Researcher: The target is a DUF2188 domain-containing protein from Mycoplasmatota.

Target sequence: MEAKKELKAVWHITKDKEKDKWRVYREGAERATILFDTQKEAIPYARDLAKKNSGTFYIHGENGKIRDGKGYKEK

Starting nanobody, numbered sequentially: QLQLVESGGGLVQAGGSMRLSCAASGSISDYLHGWHRQAPGKQRELVAAIYYEYTSYDDSVKGRFTISRDNTKNTVYLQMNSLKVEDTAVYYCARYDYYNARPGYWGQGTQVTVSS

Here is the predicted structure of the unmutated complex.
């Protein structure tokens, strides 16, 4: 049994075009997403995940390209 | 370990209403919680989610179901109105993992059966 891999503390907000919703997921994690009706509603969740874990979140445009993000570090 | 216990399910006629409760053994205030359901022969699906004041609903239940919570009772609710036979399923409460943005804890489920 492999030891659990340490994933980067990076989260993404992306558009799910089939459901017309915005998903939040962690980079490199297997399946499982949470879907929000709007990008605006997804942001607080992704921000809080990144902030609590001293990580980063990125917001993707509808074309899939990263258009914004914010990183958090403990001092 | 966090425990989630669902209650409030049962038999109800189409057009009726029912409220499900999910009692948590710990604080719910800083976590995303969701109600999922699984009908016979189908995959489990997210029905509604709540994070602070933000809510999300599957299109099939929007306008009929309302998710809410009471942080002082560590309880998440699902108010289900205008019930349809296709809402028949086992309903599960979940708390999402801070780590992977996916369910980390599940309740054992409560059966909801809607008869015509």
């Amino acid at each position: 049994m492999e030891a659990k891999k340490e994933l980067k503390a990076v989260w993404h907000i992306t558009k799910d075009k089939e459901k017309d919703k915005w998903r939040v997921y962690r980079e490199g994690a297997e399946r499982a997403t949470i879907l929000f009706d709007t990008q605006k509603e997804a942001i607080p969740y992704a921000r809080d995940l990144a902030k609590k874990n001293s990580g980063t979140f990125y917001i993707h445009g509808e074309n899939g390209k990263i258009r914004d993000g914010k990183g958090y570090k403990e001092k | 370990q966090l425990q989630l216990v669902e209650s409030g399910g049962g038999l109800v006629q189409a057009g009726g209403s029912m409220r499900l409760s999910c009692a948590a053994s710990g604080s719910i205030s800083d976590y995303l919680h969701g109600w999922h359901r699984q009908a016979p022969g189908k995959q489990r699906e997210l029905v509604a989610a709540i994070y602070y004041e933000y809510t999300s609903y599957d299109d099939s239940v929007k306008g009929r179901f309302t998710i809410s919570r009471d942080n002082t009772k560590n309880t998440v609710y699902l108010q289900m109105n205008s019930l349809k036979v296709e809402d028949t399923a086992v309903y599960y409460c979940a708390r999402y993992d801070y780590y992977n943005a996916r369910p980390g804890y599940w309740g054992q489920g409560t059966q909801v059966t809607v008869s015509s």

Every structure and binding effect we discuss is computed rather than measured.

The first design makes Tyr98→Val and Tyr99→Arg in the binder's CDR3. Tyr98 lies against target Leu49 and Lys52, and its backbone hydrogen-bonds to Asn53. The backbone of Tyr99 bonds to target Trp11 and Arg26. What is the expected affinity change?

Modeller: A large decrease, with no reliable bound structure. Losing the packing of Tyr98, or placing arginine near target Arg26, could contribute, but the edits cannot be separated.

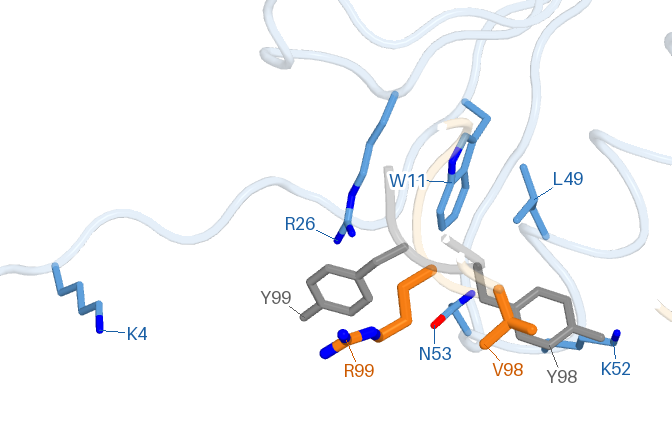
Tyr98→Val and Tyr99→Arg, with old side chains gray, new ones orange, and target residues including Trp11, Arg26, Leu49 and Lys52 blue. In every panel, a dashed line is a polar contact in that particular model; only those that persist from model to model count as bonds in the text.

Researcher: Explain what Tyr99→Leu with Asn100→Gly does to binding. Tyr99 makes those backbone bonds, while its neighbour Asn100 only grazes target Leu7 and Arg26.

Modeller: It impairs predicted binding, and the binder's placement becomes uncertain. Backbone bonds depend on loop shape, which a flexible glycine or the loss of the ring might disturb.

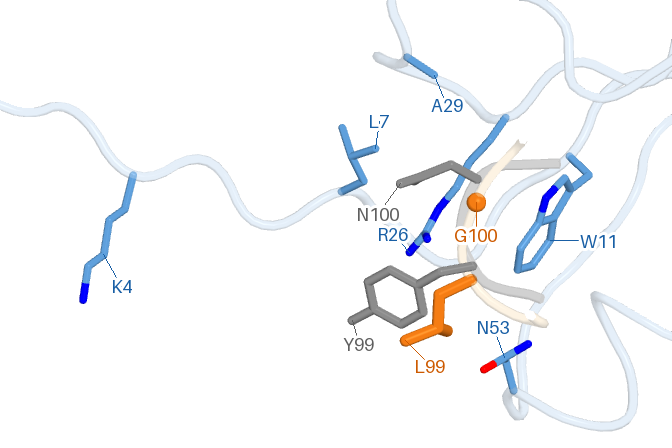
Tyr99→Leu and Asn100→Gly near target Leu7, Trp11 and Arg26.

Researcher: Binder Tyr54, in CDR2, rests on target Glu41 and Pro44. What happens with Tyr54→Ser plus Tyr98→Ser, which replaces the ring beside target Leu49 and Lys52?

Modeller: Predicted binding falls sharply, and no convincing complex forms. Two serines probably give up aromatic packing without supplying anything in return.

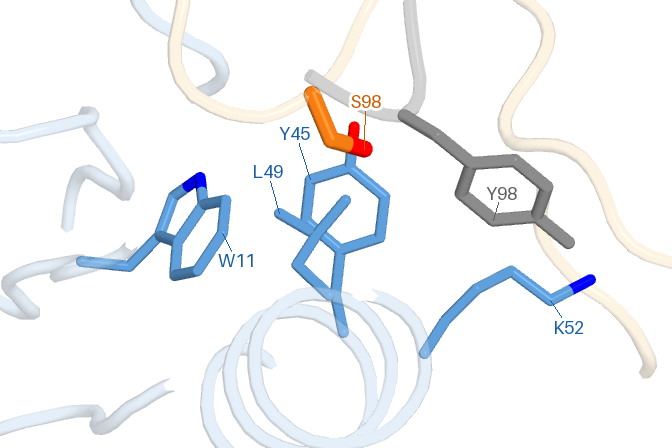
Tyr98→Ser overlaid on the starting pose, near target Leu49 and Lys52.

Researcher: Binder Leu32, in CDR1, sits against target Ile34 and Tyr45. What affinity change is expected for Leu32→Ile?

Modeller: A large decrease, without a dependable pose. Isoleucine is the same size but branches closer to the backbone, so shape appears to matter where the target's strand meets its helix.

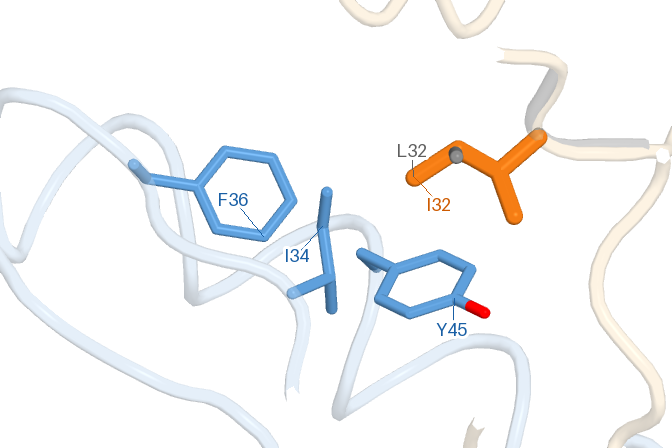
Leu32→Ile overlaid on the starting pose, with target Ile34, Phe36 and Tyr45.

Researcher: Explain what Tyr51→Lys with Arg102→Val does. In CDR2, Tyr51 lies against target Tyr45 and Asp48 and hydrogen-bonds to the latter. In CDR3, Arg102 contacts target Ala32.

Modeller: The pair greatly impairs modelled binding and leaves the contacts unresolved. Lysine could in principle pair with Asp48, but it offers no flat ring for Tyr45. The valine may also be costly.

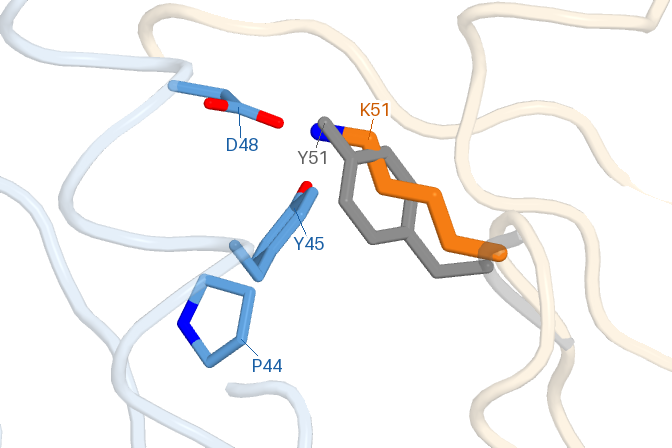
Tyr51→Lys overlaid on the starting pose, with target Pro44, Tyr45 and Asp48.

Researcher: What happens with Tyr54→Ala and Tyr98→Asp? These again replace the rings on target Glu41 and Pro44, and on Leu49 and Lys52.

Modeller: Binding is predicted to go up, making this the current lead. Binder Ala54 fits against target Phe36 and Glu41. Asp98 forms a salt bridge with target Lys52 and keeps the backbone bond to Asn53, while binder Tyr99 gains a hydrogen bond to target Arg26. The charge pair plausibly supplies what the serines could not, though neither edit is tested alone.

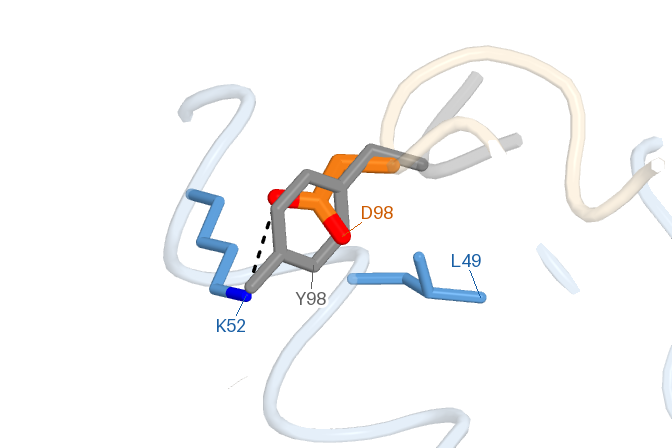
Tyr98→Asp beside target Leu49 and Lys52.

Researcher: In that lead, binder Tyr99 both leans on and hydrogen-bonds to target Arg26. What is the expected affinity change for Tyr99→Phe?

Modeller: None to speak of, so tyrosine stays. Phenylalanine lies against target Arg26 and Asn53, suggesting that the hydroxyl is dispensable when the ring remains.

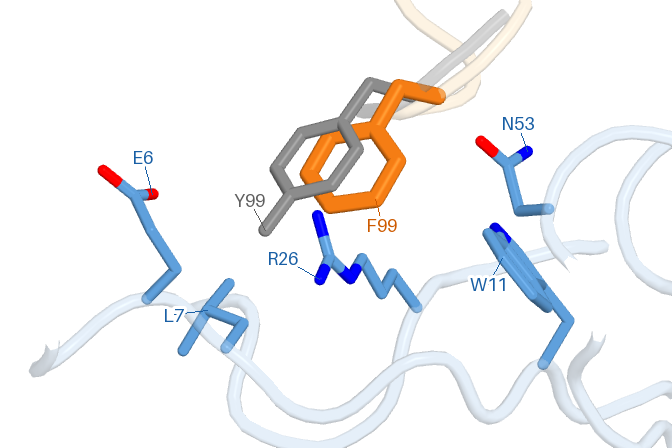
Tyr99→Phe among target Trp11, Arg26 and Asn53.

Researcher: Explain what Ala54→Lys does, where the alanine touches target Phe36 and Glu41.

Modeller: It severely impairs predicted binding, with no trustworthy pose. A nearby glutamate does not guarantee a salt bridge. Since tyrosine is tolerated here, the trouble may be charge beside Phe36 more than size.

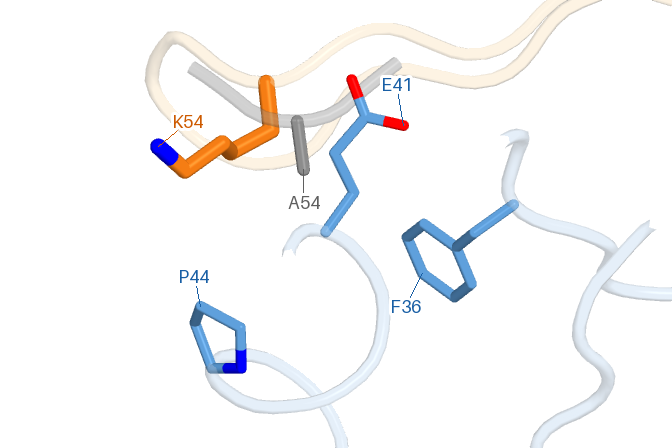
Ala54→Lys with target Phe36, Glu41 and Pro44.

Researcher: What happens with Leu32→Val and Tyr96→Glu? Leu32 presses on target Ile34 and Tyr45, which Tyr96 in CDR3 only brushes.

Modeller: Computed binding drops steeply, and the binder has no clear placement. Valine shortens the side chain and branches early, like isoleucine, while glutamate brings charge to a hydrophobic patch. Either could be responsible.

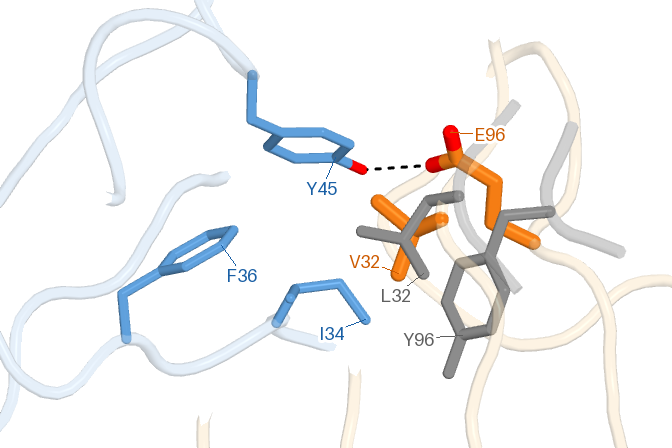
Leu32→Val and Tyr96→Glu near target Ile34, Phe36 and Tyr45.

Researcher: Binder Ala101, in CDR3, contacts target Tyr45 in the current lead. What affinity change is expected for Ala101→Pro?

Modeller: An increase, and proline joins the current lead. It only skims target Ala32 and Thr33, so contacts do not explain the gain. Its restricted backbone may hold the loop in a useful shape.

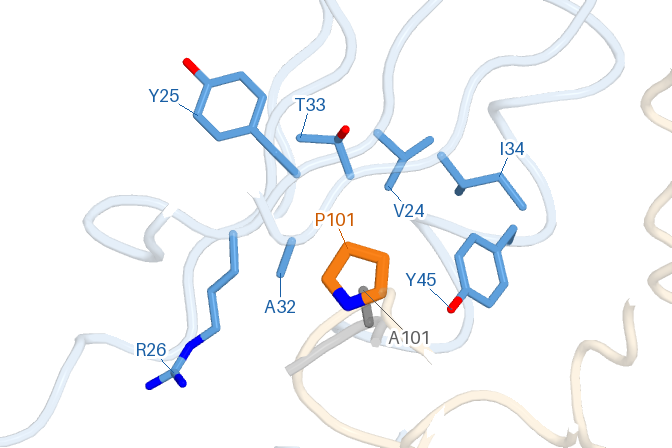
Ala101→Pro with target Ala32, Thr33 and Tyr45.

Researcher: Explain what Leu32→Tyr with Thr55→Phe does. Leu32 meets target Ile34 and Tyr45, and Thr55 in CDR2 lightly touches target Phe36 and Glu41.

Modeller: It impairs predicted binding, so neither edit is kept. Tyr32 retains the leucine's partners, adds target Phe36 and hydrogen-bonds to the Leu35 backbone. The backbone of Phe55 bonds to target Asp37 and Glu41. Other contacts appear too, but binder Ser56 loses its bond to target Leu35, binder Asp30 its bond to Lys52, and binder Lys62 its salt bridge with Asp37. The larger rings seem to displace interactions worth more than those they add.

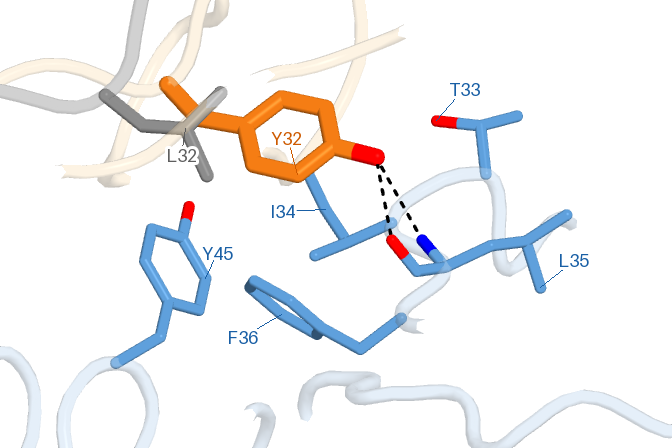
Leu32→Tyr beside target Ile34, Leu35, Phe36 and Tyr45.

Researcher: What happens with Asn100→Trp and Pro101→Val? Asn100 has only glancing contact with target Arg26, as Pro101 does with target Ala32 and Thr33.

Modeller: Predicted binding goes far down, with no well-defined complex. Added bulk and the loss of proline's constraint might each reshape CDR3.

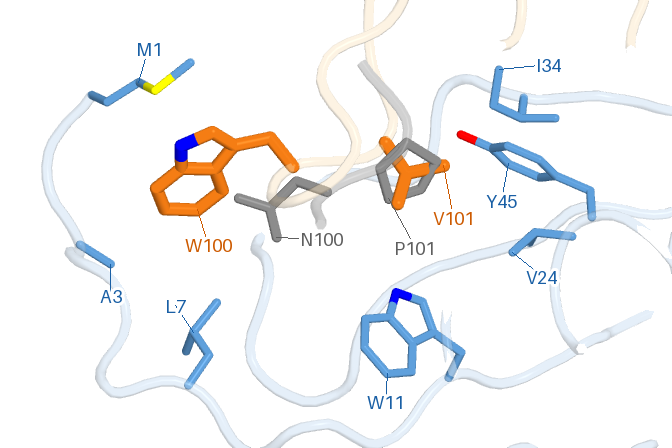
Asn100→Trp and Pro101→Val near target Trp11, Val24, Ile34 and Tyr45.

Researcher: What is the expected affinity change for Ala54→Arg, at the contact with target Phe36 and Glu41?

Modeller: A large decrease, without a credible pose. Together with the lysine result, this suggests that long, positive side chains suit the site poorly.

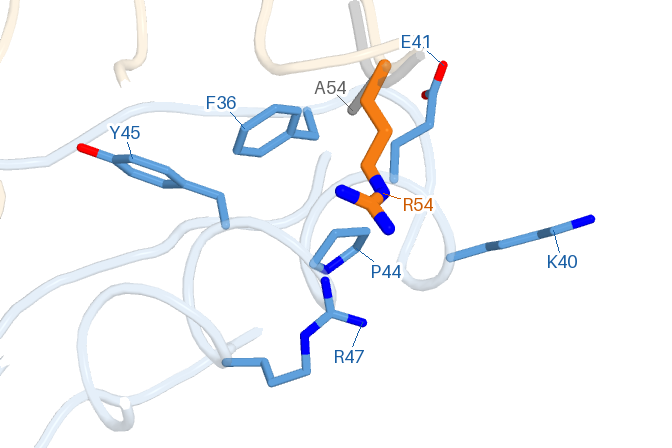
Ala54→Arg overlaid on the lead's pose, near target Phe36, Lys40, Glu41 and Arg47.

Researcher: Explain what Asp58→Ser with Asn100→Ser does. Asp58 in CDR2 just reaches target Lys21, and Asn100 grazes target Arg26.

Modeller: It enhances predicted binding, and both edits enter the current lead. Ser58 makes no lasting contact, and Ser100 only brushes target Thr33. Elsewhere, binder Ala49 now meets target Ile34, binder Asp98 gains a hydrogen bond to Asn53, and binder Tyr99 reaches Ala9. Binder Lys62 also no longer sits close to the like-charged target Lys21. The benefit looks indirect and cannot be assigned to either serine.

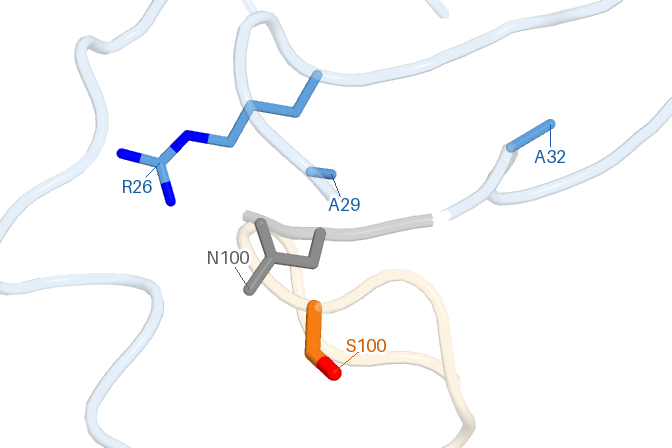
Asn100→Ser with target Arg26, Ala29 and Ala32.

Researcher: What happens with Tyr51→His, where the tyrosine lies against target Tyr45 and hydrogen-bonds to Asp48?

Modeller: Modelled binding falls greatly, and the pose is uncertain. The smaller ring probably cannot provide both the packing and the reach to Asp48.

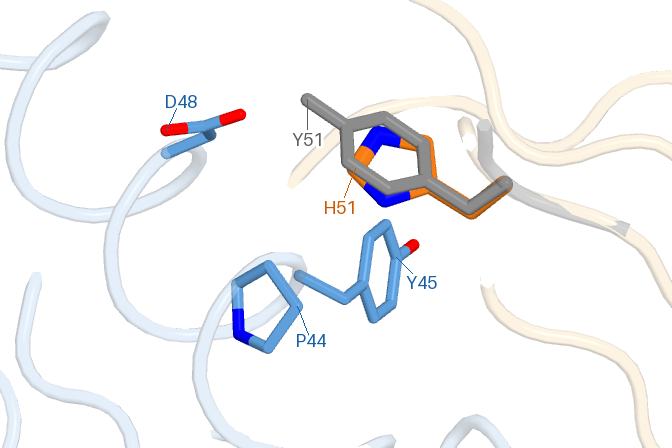
Tyr51→His overlaid on the lead's pose, with target Pro44, Tyr45 and Asp48.

Researcher: Binder Ser56, in CDR2, touches target Ile34 and Phe36 and bonds to the Leu35 backbone. Binder Asp98 engages target Leu49, Lys52 and Asn53. What affinity change is expected for Ser56→Trp with Asp98→Trp?

Modeller: A large decrease, with no reliable arrangement of the chains. One tryptophan may crowd the target's strand, while the other cannot make the salt bridge.

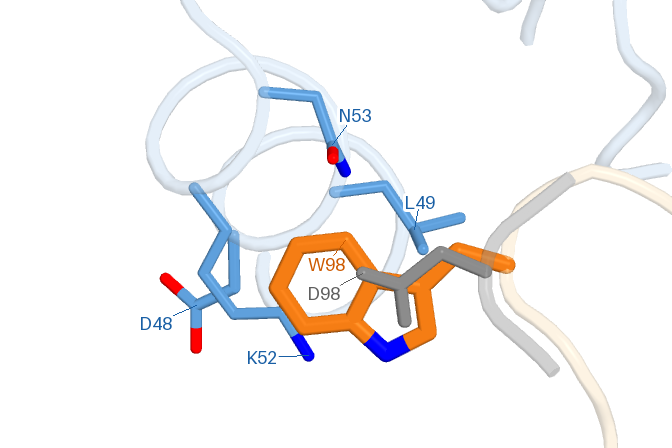
Asp98→Trp overlaid on the lead's pose, near target Leu49, Lys52 and Asn53.

Researcher: Which design is best overall?

Modeller: The one carrying Tyr54→Ala, Asp58→Ser, Tyr98→Asp, Asn100→Ser and Ala101→Pro. It is predicted to bind far better than the start, with a confidently modelled interface.

Its sequence: QLQLVESGGGLVQAGGSMRLSCAASGSISDYLHGWHRQAPGKQRELVAAIYYEATSYSDSVKGRFTISRDNTKNTVYLQMNSLKVEDTAVYYCARYDDYSPRPGYWGQGTQVTVSS

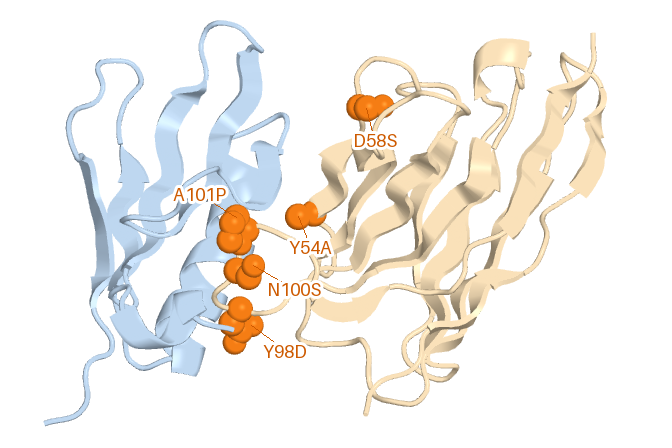
The whole final complex, with the target pale blue, the binder pale orange, and side chains that differ from the start as orange spheres.

Researcher: What does this target want from a binder?

Modeller: The predictions favor a closely fitted centre, with binder Leu32 against target Ile34 and Tyr45, and binder Tyr51 spanning target Tyr45 and Asp48. Even conservative replacements at those positions fare badly.

Around them, the favored design has small side chains at binder 54 and 56, beside target Phe36, and aspartate at 98 to pair with target Lys52, though those preferences rest on combined edits. Either tyrosine or phenylalanine serves at binder 99, against target Arg26. Proline at 101 and the serine pair at 58 and 100 appear to help indirectly.

The predictions argue against lysine or arginine at binder 54 and early branching at 32. Less certainly, they discourage charge at 96 and large rings at 32, 55, 56 or 100, since new contacts can come at the cost of existing hydrogen bonds and salt bridges.